Interviewer: The target is a bacterial CheW-like domain-containing protein: MTDSASQAKVLTIRLPLQDKVLLLPYSMVAEVASLSLRPQDGGFLGSVEWRGVRIPVFSLERGCGQSADILAGRVRLAVLYGVSDPSRRPYYALVLAGMPRTEPVTAAQLATPDETEAQEACALLGVQALLGDETVFMPNILELEAWMDSVEIH

The starting design is a 70-residue minibinder: SVKNFSEMSPEEAVEFAKQYINVDKEFVEVLVELLGKYFNDEEIEESAKLMIEYGFDKEEVLKIVERLEQ

A model of the two together, with the target as the first chain:
């Protein structure tokens, strides 16, 4: 009669950027969609119509000071629920560079990189971890959404 | 902002995890268990006190602490 401890799993989604992967709870993603965009310069790329509302679109790589090639036309987006101020920004979108995938994850599958691994900090990417052999990033939501406030106006 | 969990203080770690408390509780539980791999017993106790202060369920926090402080 041993309690066979069930390992708790959380359903996550892997959101591929150009050379990094975000790991988020699946419940934070409202939809993955391909929508038409004429990207502006900078981290705020403009807005798209999604389910009858206009939502802002952002490039996280550009927010981190990296170049990102985003061509006009159909782009793959992750539409996320706003967390910090959902009455003002109920949704926003991040541009993806590949196909997202859901993944059940336990803590046993995660580790932190050791101290010898060189990683540049970008506050928007939040915290890095290894999921198996793969480096993933879990965003700092407050810093990400504050950055969105700052760039959407400019 | 920090690069990985092994570099976080208890306060930084709990502040990070609480951003997700109303997004997905199971994700928070996974984050807390990951942190426990890298905190000593004193840091685990400090983190638990902060989590309870921030509104995490006390009984669940104490179960996690017991598991981490084997």
């Amino acid at each position: 009669m041993t309690d066979s401890a069930s390992q708790a799993k959380v359903l996550t989604i892997r959101l591929p950027l150009q050379d990094k992967v975000l790991l988020l709870p699946y419940s934070m993603v409202a939809e993955v969609a391909s929508l038409s965009l004429r990207p502006q310069d900078g981290g705020f790329l403009g807005s798209v119509e999604w389910r009858g509302v206009r939502i802002p679109v952002f490039s996280l790589e550009r927010g981190c000071g990296q170049s990102a090639d985003i061509l006009a036309g159909r782009v793959r987006l992750a539409v996320l629920y706003g967390v910090s101020d959902p009455s003002r920004r109920p949704y926003y979108a991040l541009v993806l560079a590949g196909m997202p995938r859901t993944e059940p994850v336990t803590a046993a599958q995660l580790a932190t990189p050791d101290e010898t691994e060189a990683q540049e900090a970008c506050a928007l990417l939040g915290v890095q971890a290894l999921l198996g052999d793969e480096t993933v990033f879990m965003p700092n939501i407050l810093e990400l959404e504050a950055w969105m406030d700052s760039v959407e106006i400019h | 902002s920090v690069k990985n969990f092994s570099e976080m203080s208890p306060e930084e770690a709990v502040e990070f995890a609480k951003q997700y408390i109303n997004v997905d509780k199971e994700f928070v539980e996974v984050l807390v268990e990951l942190l426990g791999k890298y905190f000593n017993d004193e840091e685990i106790e400090e983190s638990a006190k902060l989590m309870i202060e921030y509104g995490f369920d006390k009984e669940e926090v104490l179960k996690i602490v017991e598991r981490l402080e084997q």

Where do they meet?

Designer: The binder's opening loop lies by target Thr112, Val127 and Gln128. Helix 1 and the following loop cover target Pro139 to Leu142, Pro25, Ser27 and Met28, while helix 2 crosses target Val10, Ala107 and Leu110. All structures and outcomes here are computed predictions, untested by experiment.

Interviewer: What happens with binder mutations p.Asp24Ile, p.Glu26Gln and p.Glu33Gln?

Designer: Loop residue Asp24 rests on target Pro25 and hydrogen-bonds to Ser27; the helix 2 glutamates touch target Val10 and Ala107, respectively. Predicted binding is sharply reduced. No reliable pose emerges, and with three acids removed together, none can be singled out.

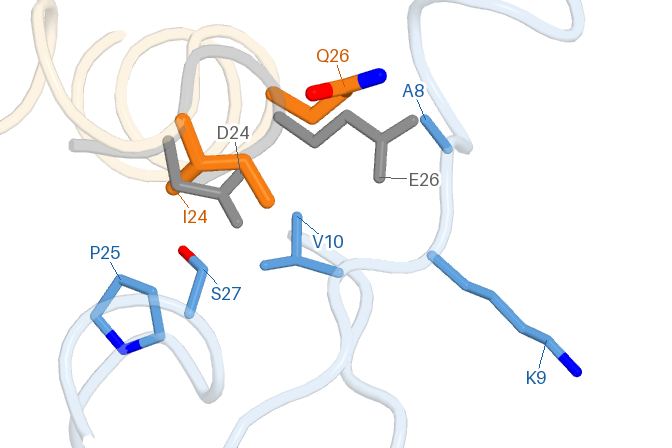
Mutations p.Asp24Ile and p.Glu26Gln, with old side chains gray, new ones orange, and target residues including Val10, Pro25 and Ser27 blue. Throughout, dashed lines are the polar contacts of just the one model drawn; the text goes by what most predictions agree on, which may be fewer bonds.

Interviewer: And p.Val2Ala, in the opening loop?

Designer: Val2 grazes target Gly126 and Val127. The mutant ranks better and becomes the working design. Ala2 only brushes Val127, but binder Phe5 gains target Ala129, so a smaller side chain may help the loop settle.

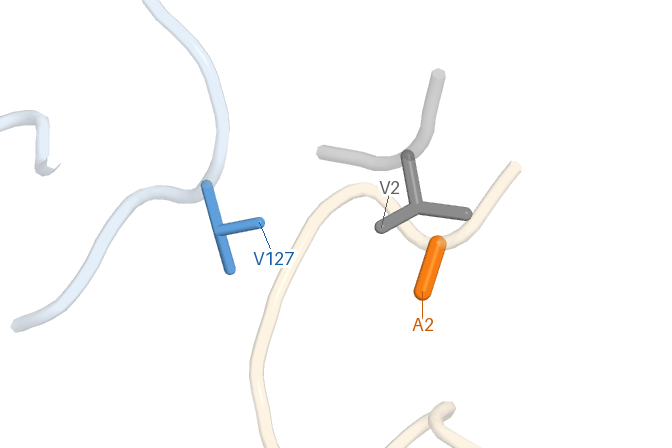
Mutation p.Val2Ala beside target Val127.

Interviewer: What about p.Ser1Met next door?

Designer: Ser1 has no lasting target contact. Predicted binding is reduced. Methionine skims target Ala121 to Ala123 while binder Phe5 loses target Ala129, suggesting that it shifts the loop without finding a place to bury itself.

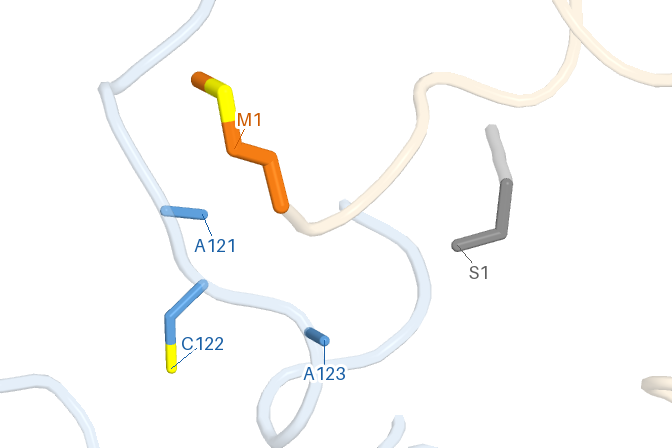
Mutation p.Ser1Met near target Ala121 to Ala123, with the old binder laid onto the new pose.

Interviewer: How do p.Phe5Tyr, p.Glu33Val and p.Leu34Trp fare?

Designer: Phe5 sits against target Val127, Ala129 and Met138. In helix 2, Glu33 now hydrogen-bonds to the target's Ala8 backbone, and Leu34 meets target Leu110. This mutant ranks worse. Val33 touches target Ala107, Tyr5 keeps only Val127, and Trp34 spreads onto Ala129 and Met138. The two rings may compete for one hydrophobic patch.

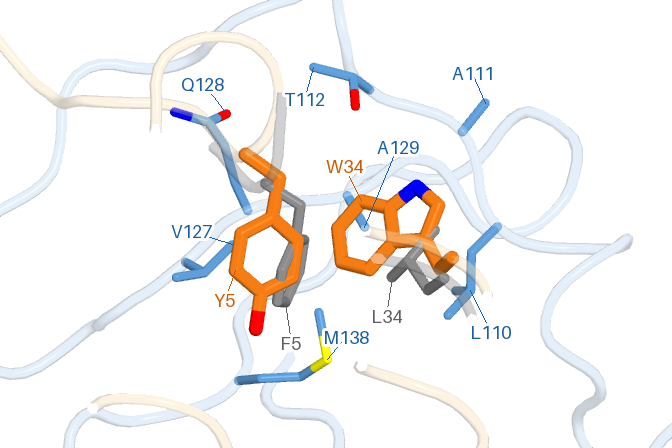
Mutations p.Leu34Trp and p.Phe5Tyr among target Leu110, Val127, Ala129 and Met138.

Interviewer: And p.Lys3Phe, p.Phe16Ile and p.Glu33Ser?

Designer: Lys3 touches target Ala121 and pairs backbones with Gln128. Phe16, in helix 1, covers target Val127 and Met138 to Asn140; Glu33 bonds to target Ala8. The combination ranks far worse. Phe3 moves to target Glu120, Ser33 grazes target Ala107, and Ile16 loses Met138 and Pro139. Losing that broad aromatic cover plausibly contributes.

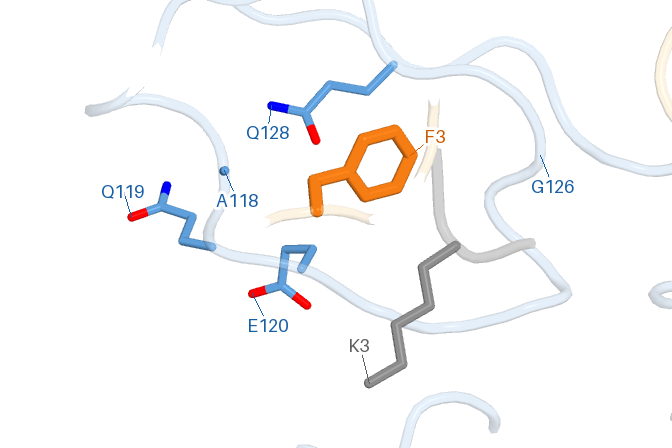
Mutation p.Lys3Phe near target Glu120 and Gln128, with the old binder laid onto the new pose.

Interviewer: What comes of p.Asp24Leu, p.Glu29Ser and p.Glu33Lys?

Designer: Asp24 bonds to target Ser27, while Glu29 brushes target Ala8 and Glu33 bonds to it. Predicted binding is greatly reduced, with no dependable pose. Leucine's side chain cannot make the Ser27 bond, though the overall loss of negative charge could also matter.

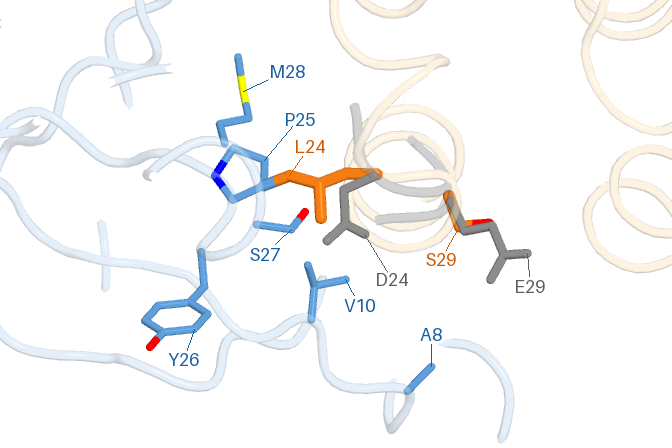
Mutations p.Asp24Leu and p.Glu29Ser near target Ala8, Pro25 and Ser27.

Interviewer: And p.Glu33Met, p.Leu34Val and p.Glu60Asp?

Designer: Glu33 and Leu34 contact target Ala8 and Leu110; Glu60, in helix 4, has no steady partner. Predicted binding is essentially unchanged, so the working design stays. Met33 grazes the target, Val34 meets target Ala107 and Leu110, and Asp60 stays clear. The Ala8 hydrogen bond appears dispensable.

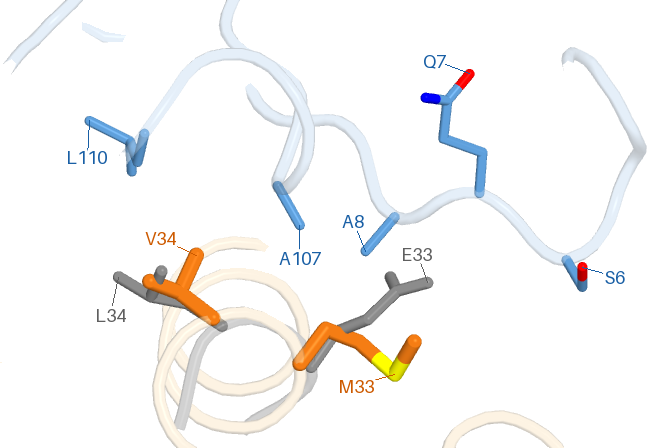
Mutations p.Glu33Met and p.Leu34Val beside target Ala8, Ala107 and Leu110.

Interviewer: What about p.Tyr20Trp, p.Glu29Gln and p.Glu33Arg?

Designer: Tyr20, in helix 1, lies against target Pro25 and Ile141 and hydrogen-bonds to the Pro139 backbone. Both glutamates sit by target Ala8. The result ranks worse. Trp20 touches more surface but loses that bond, Gln29 still brushes Ala8, and Arg33 meets target Ala107. Either the missing hydroxyl or the altered charge could be responsible.

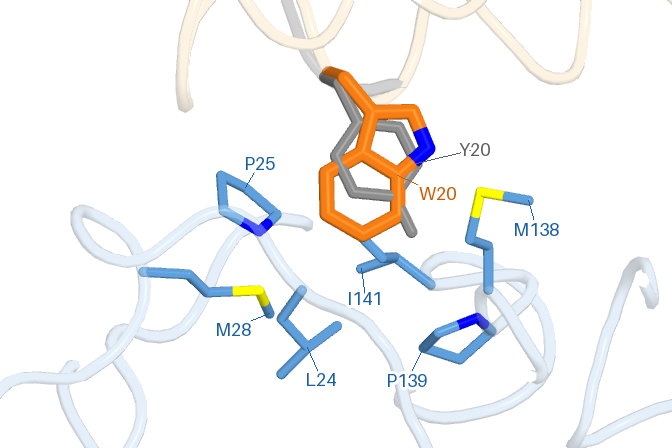
Mutation p.Tyr20Trp among target Pro25, Met28, Pro139 and Ile141.

Interviewer: How about p.Lys3Asp, p.Gln19Val and p.Val30Tyr?

Designer: Lys3 pairs with target Gln128. Gln19, in helix 1, hydrogen-bonds to target Asn140 and the Ile141 and Leu142 backbones. Val30, in helix 2, touches target Ala8 to Val10 and Ala107. Predicted binding is reduced severely, and the pose is uncertain. Valine cannot reproduce glutamine's side-chain bonds, which is one possible cause.

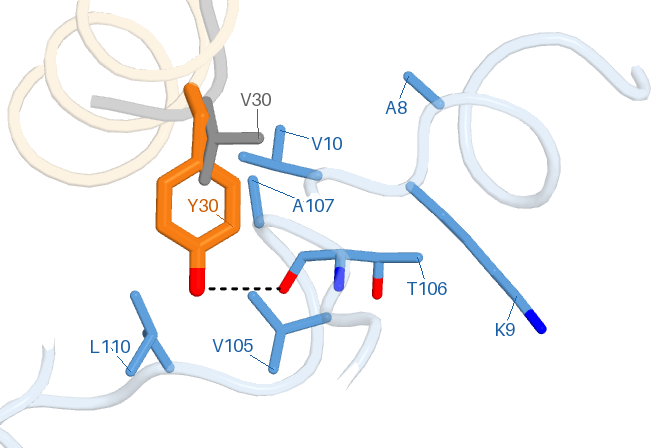
Mutation p.Val30Tyr near target Ala8, Val10 and Ala107.

Interviewer: What does p.Ala2Gly do?

Designer: Ala2 lightly touches target Val127. Glycine ranks worse, skimming target Ala121 to Ala123 and Gly126 instead. Since alanine outranks both valine and glycine, this position may favor a small residue without glycine's flexibility.

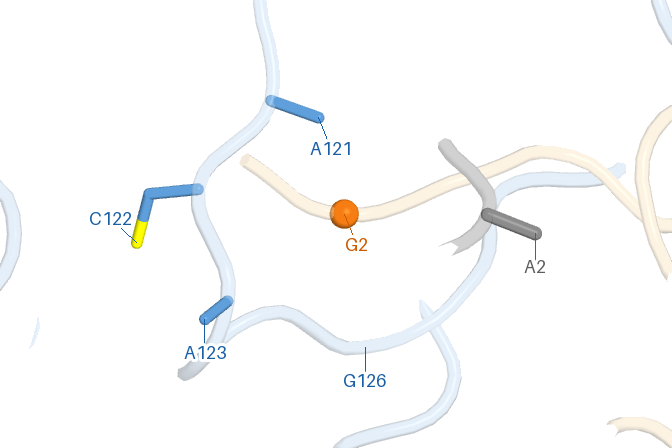
Mutation p.Ala2Gly near target Ala121 to Ala123 and Gly126, with the old binder laid onto the new pose.

Interviewer: And p.Val30Phe alone?

Designer: Val30 lies between target Val10 and Ala107. The ranking is about the same, and valine stays. The ring reaches target Val105, Thr106 and Leu110, but binder Phe5 loses target Met138, so gains and losses may cancel.

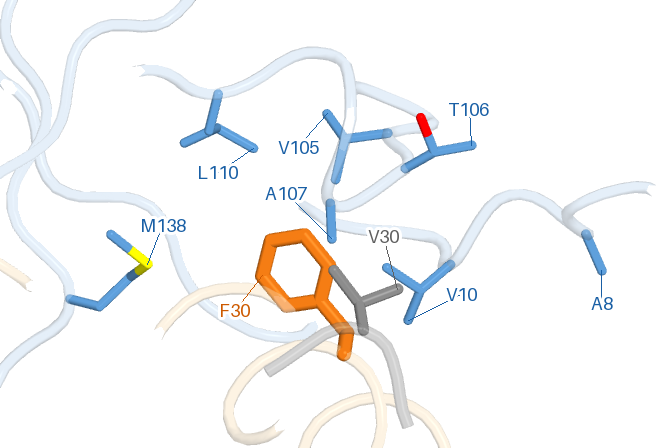
Mutation p.Val30Phe among target Val10, Val105, Ala107 and Leu110.

Interviewer: What of p.Val23Asn, at the end of helix 1?

Designer: Val23 nestles against target Met28 and Val83, its backbone bonding to Ser27. This single mutation ranks far worse. Asn23 keeps the backbone bond and Met28 but loses Val83, and binder Asp24 loses its Ser27 bond. A polar amide probably suits this hydrophobic spot poorly.

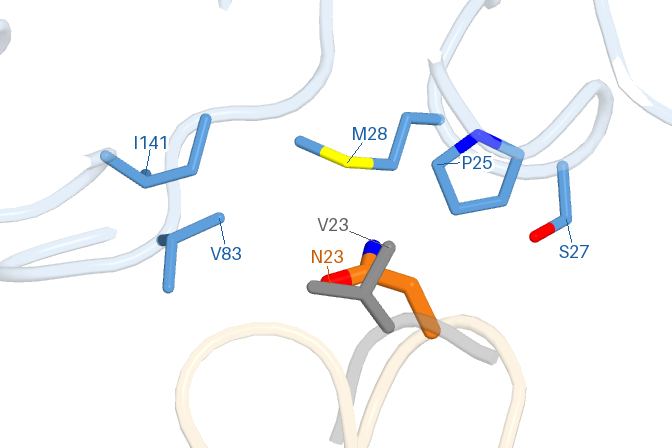
Mutation p.Val23Asn beside target Ser27, Met28 and Val83.

Interviewer: And p.Lys3Glu, p.Glu29Asp and p.Tyr38His?

Designer: Lys3 pairs with target Gln128, Glu29 brushes target Ala8, and Tyr38, in helix 2, hydrogen-bonds to target Thr112. Predicted binding is roughly unchanged, and none is kept. Asp29 still brushes Ala8, His38 loses steady contact, and Glu3 pairs with target Gly126. Bonding through the backbone may explain why position 3 tolerates a charge reversal here.

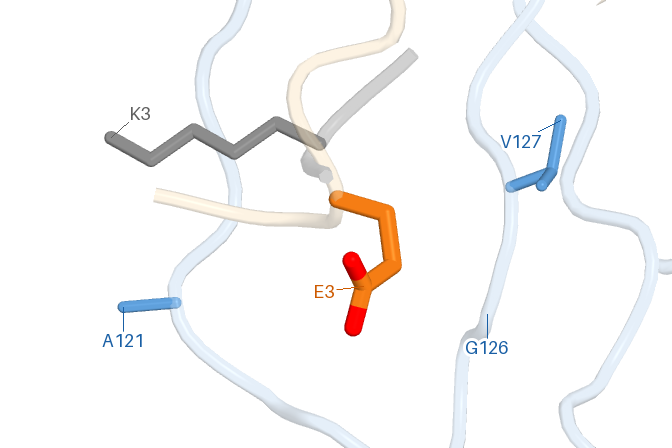
Mutation p.Lys3Glu near target Ala121, Gly126 and Val127.

Interviewer: How does p.Glu33Arg fare by itself?

Designer: Glu33 bonds to the target's Ala8 backbone. With arginine, predicted binding is reduced. Arg33 leans on target Ala107, and the opening loop's contacts shift. The methionine mutant loses the Ala8 bond without penalty, so positive charge or length is the likelier problem. This also means Trp20 need not explain the earlier Arg33 mutant.

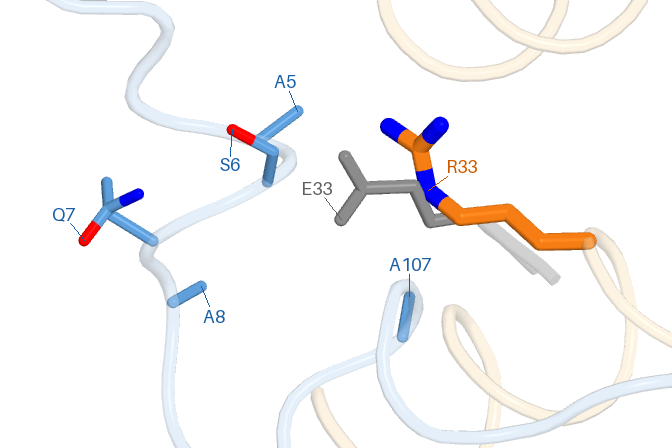
Mutation p.Glu33Arg near target Ala8 and Ala107.

Interviewer: What about p.Phe16Tyr, p.Tyr20Arg and p.Asp24Glu?

Designer: Phe16 covers target Val127 and Met138, while Tyr20 and Asp24 bond to target Pro139 and Ser27. The mutant ranks much worse and has no trustworthy pose. Changing shape or polarity at three interface positions may spoil the fit, but the contacts cannot say which matters.

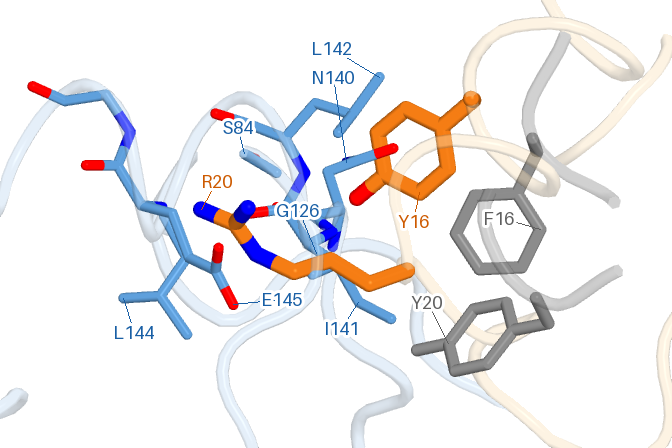
Mutations p.Tyr20Arg and p.Phe16Tyr near target Asn140 to Leu142, with the mutant laid onto the earlier design's pose.

Interviewer: And p.Ser6Asn, p.Leu34Thr and p.Leu68Ile?

Designer: Binder Ser6, in the opening loop, touches target Thr112; Leu34 meets target Leu110; Leu68, in helix 4, has no steady partner. Predicted binding is improved, and all three join the working design. Asn6 adds a hydrogen bond to Thr112, Thr34 keeps Leu110, and Ile68 stays clear. Binder Ala2 gains backbone bonds to target Gln119 and Glu120. A better anchored loop may be the reason, though no mutation is isolated.

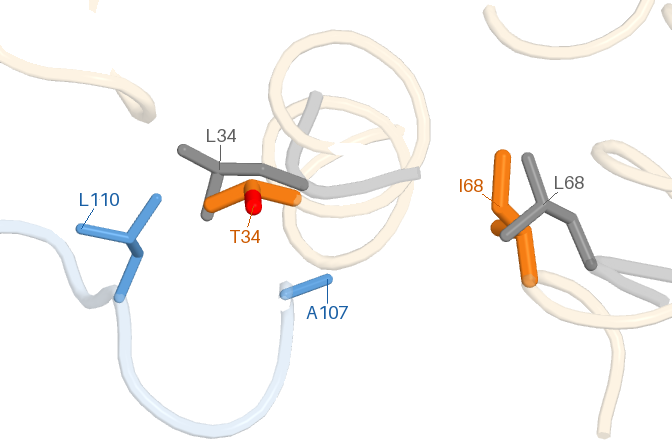
Mutations p.Leu34Thr and p.Leu68Ile, with target Ala107 and Leu110.

Interviewer: What happens with p.Ser1Ala, p.Val23Ser and p.Tyr38Arg?

Designer: Ser1 now touches target Ala121, Val23 meets target Met28 and Val83, and Tyr38 bonds to the target's Thr112 backbone. Predicted binding is strongly reduced. Ala1 keeps its contact and Arg38 bonds to Thr112, but binder Asn6 loses its own bond there. Ser23 loses Val83, as asparagine does, making polarity at position 23 the leading suspect.

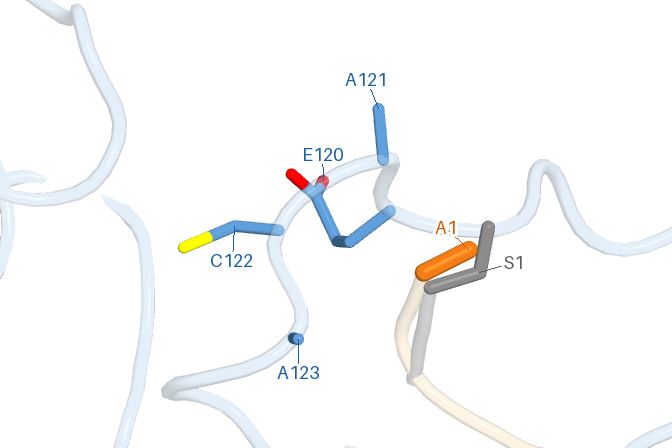
Mutation p.Ser1Ala beside target Glu120 to Ala123.

Interviewer: Which design ranks best overall?

Designer: The one carrying p.Val2Ala, p.Ser6Asn, p.Leu34Thr and p.Leu68Ile, which ranks better than the start and has a confidently predicted interface: SAKNFNEMSPEEAVEFAKQYINVDKEFVEVLVETLGKYFNDEEIEESAKLMIEYGFDKEEVLKIVERIEQ

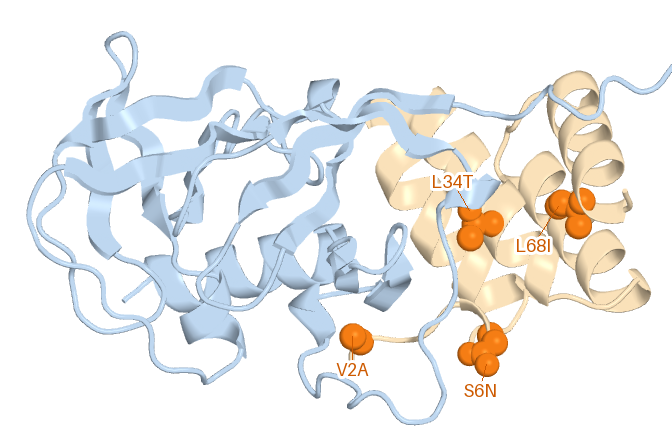
The final complex, with the target pale blue, the binder pale orange and side chains that differ from the start as orange spheres.

Interviewer: What does this target want from a binder?

Designer: The predictions most clearly favor a nonpolar residue like valine at binder position 23, against target Met28 and Val83. They also favor keeping aromatic Phe5, Phe16 and Tyr20 and hydrogen-bonding Gln19 and Asp24, although that evidence comes from combined mutations. Binder Phe27 and Leu31 cover target Met138 but are untested.

In the opening loop, they favor alanine at position 2, backbone pairing with the target, and possibly asparagine at 6. Helix 2 is more forgiving, accepting phenylalanine at 30 and, in combinations, valine or threonine at 34. They disfavor methionine at 1, glycine at 2, polar residues at 23 and arginine at 33, and a bigger side chain that touches more target does not by itself improve predicted binding.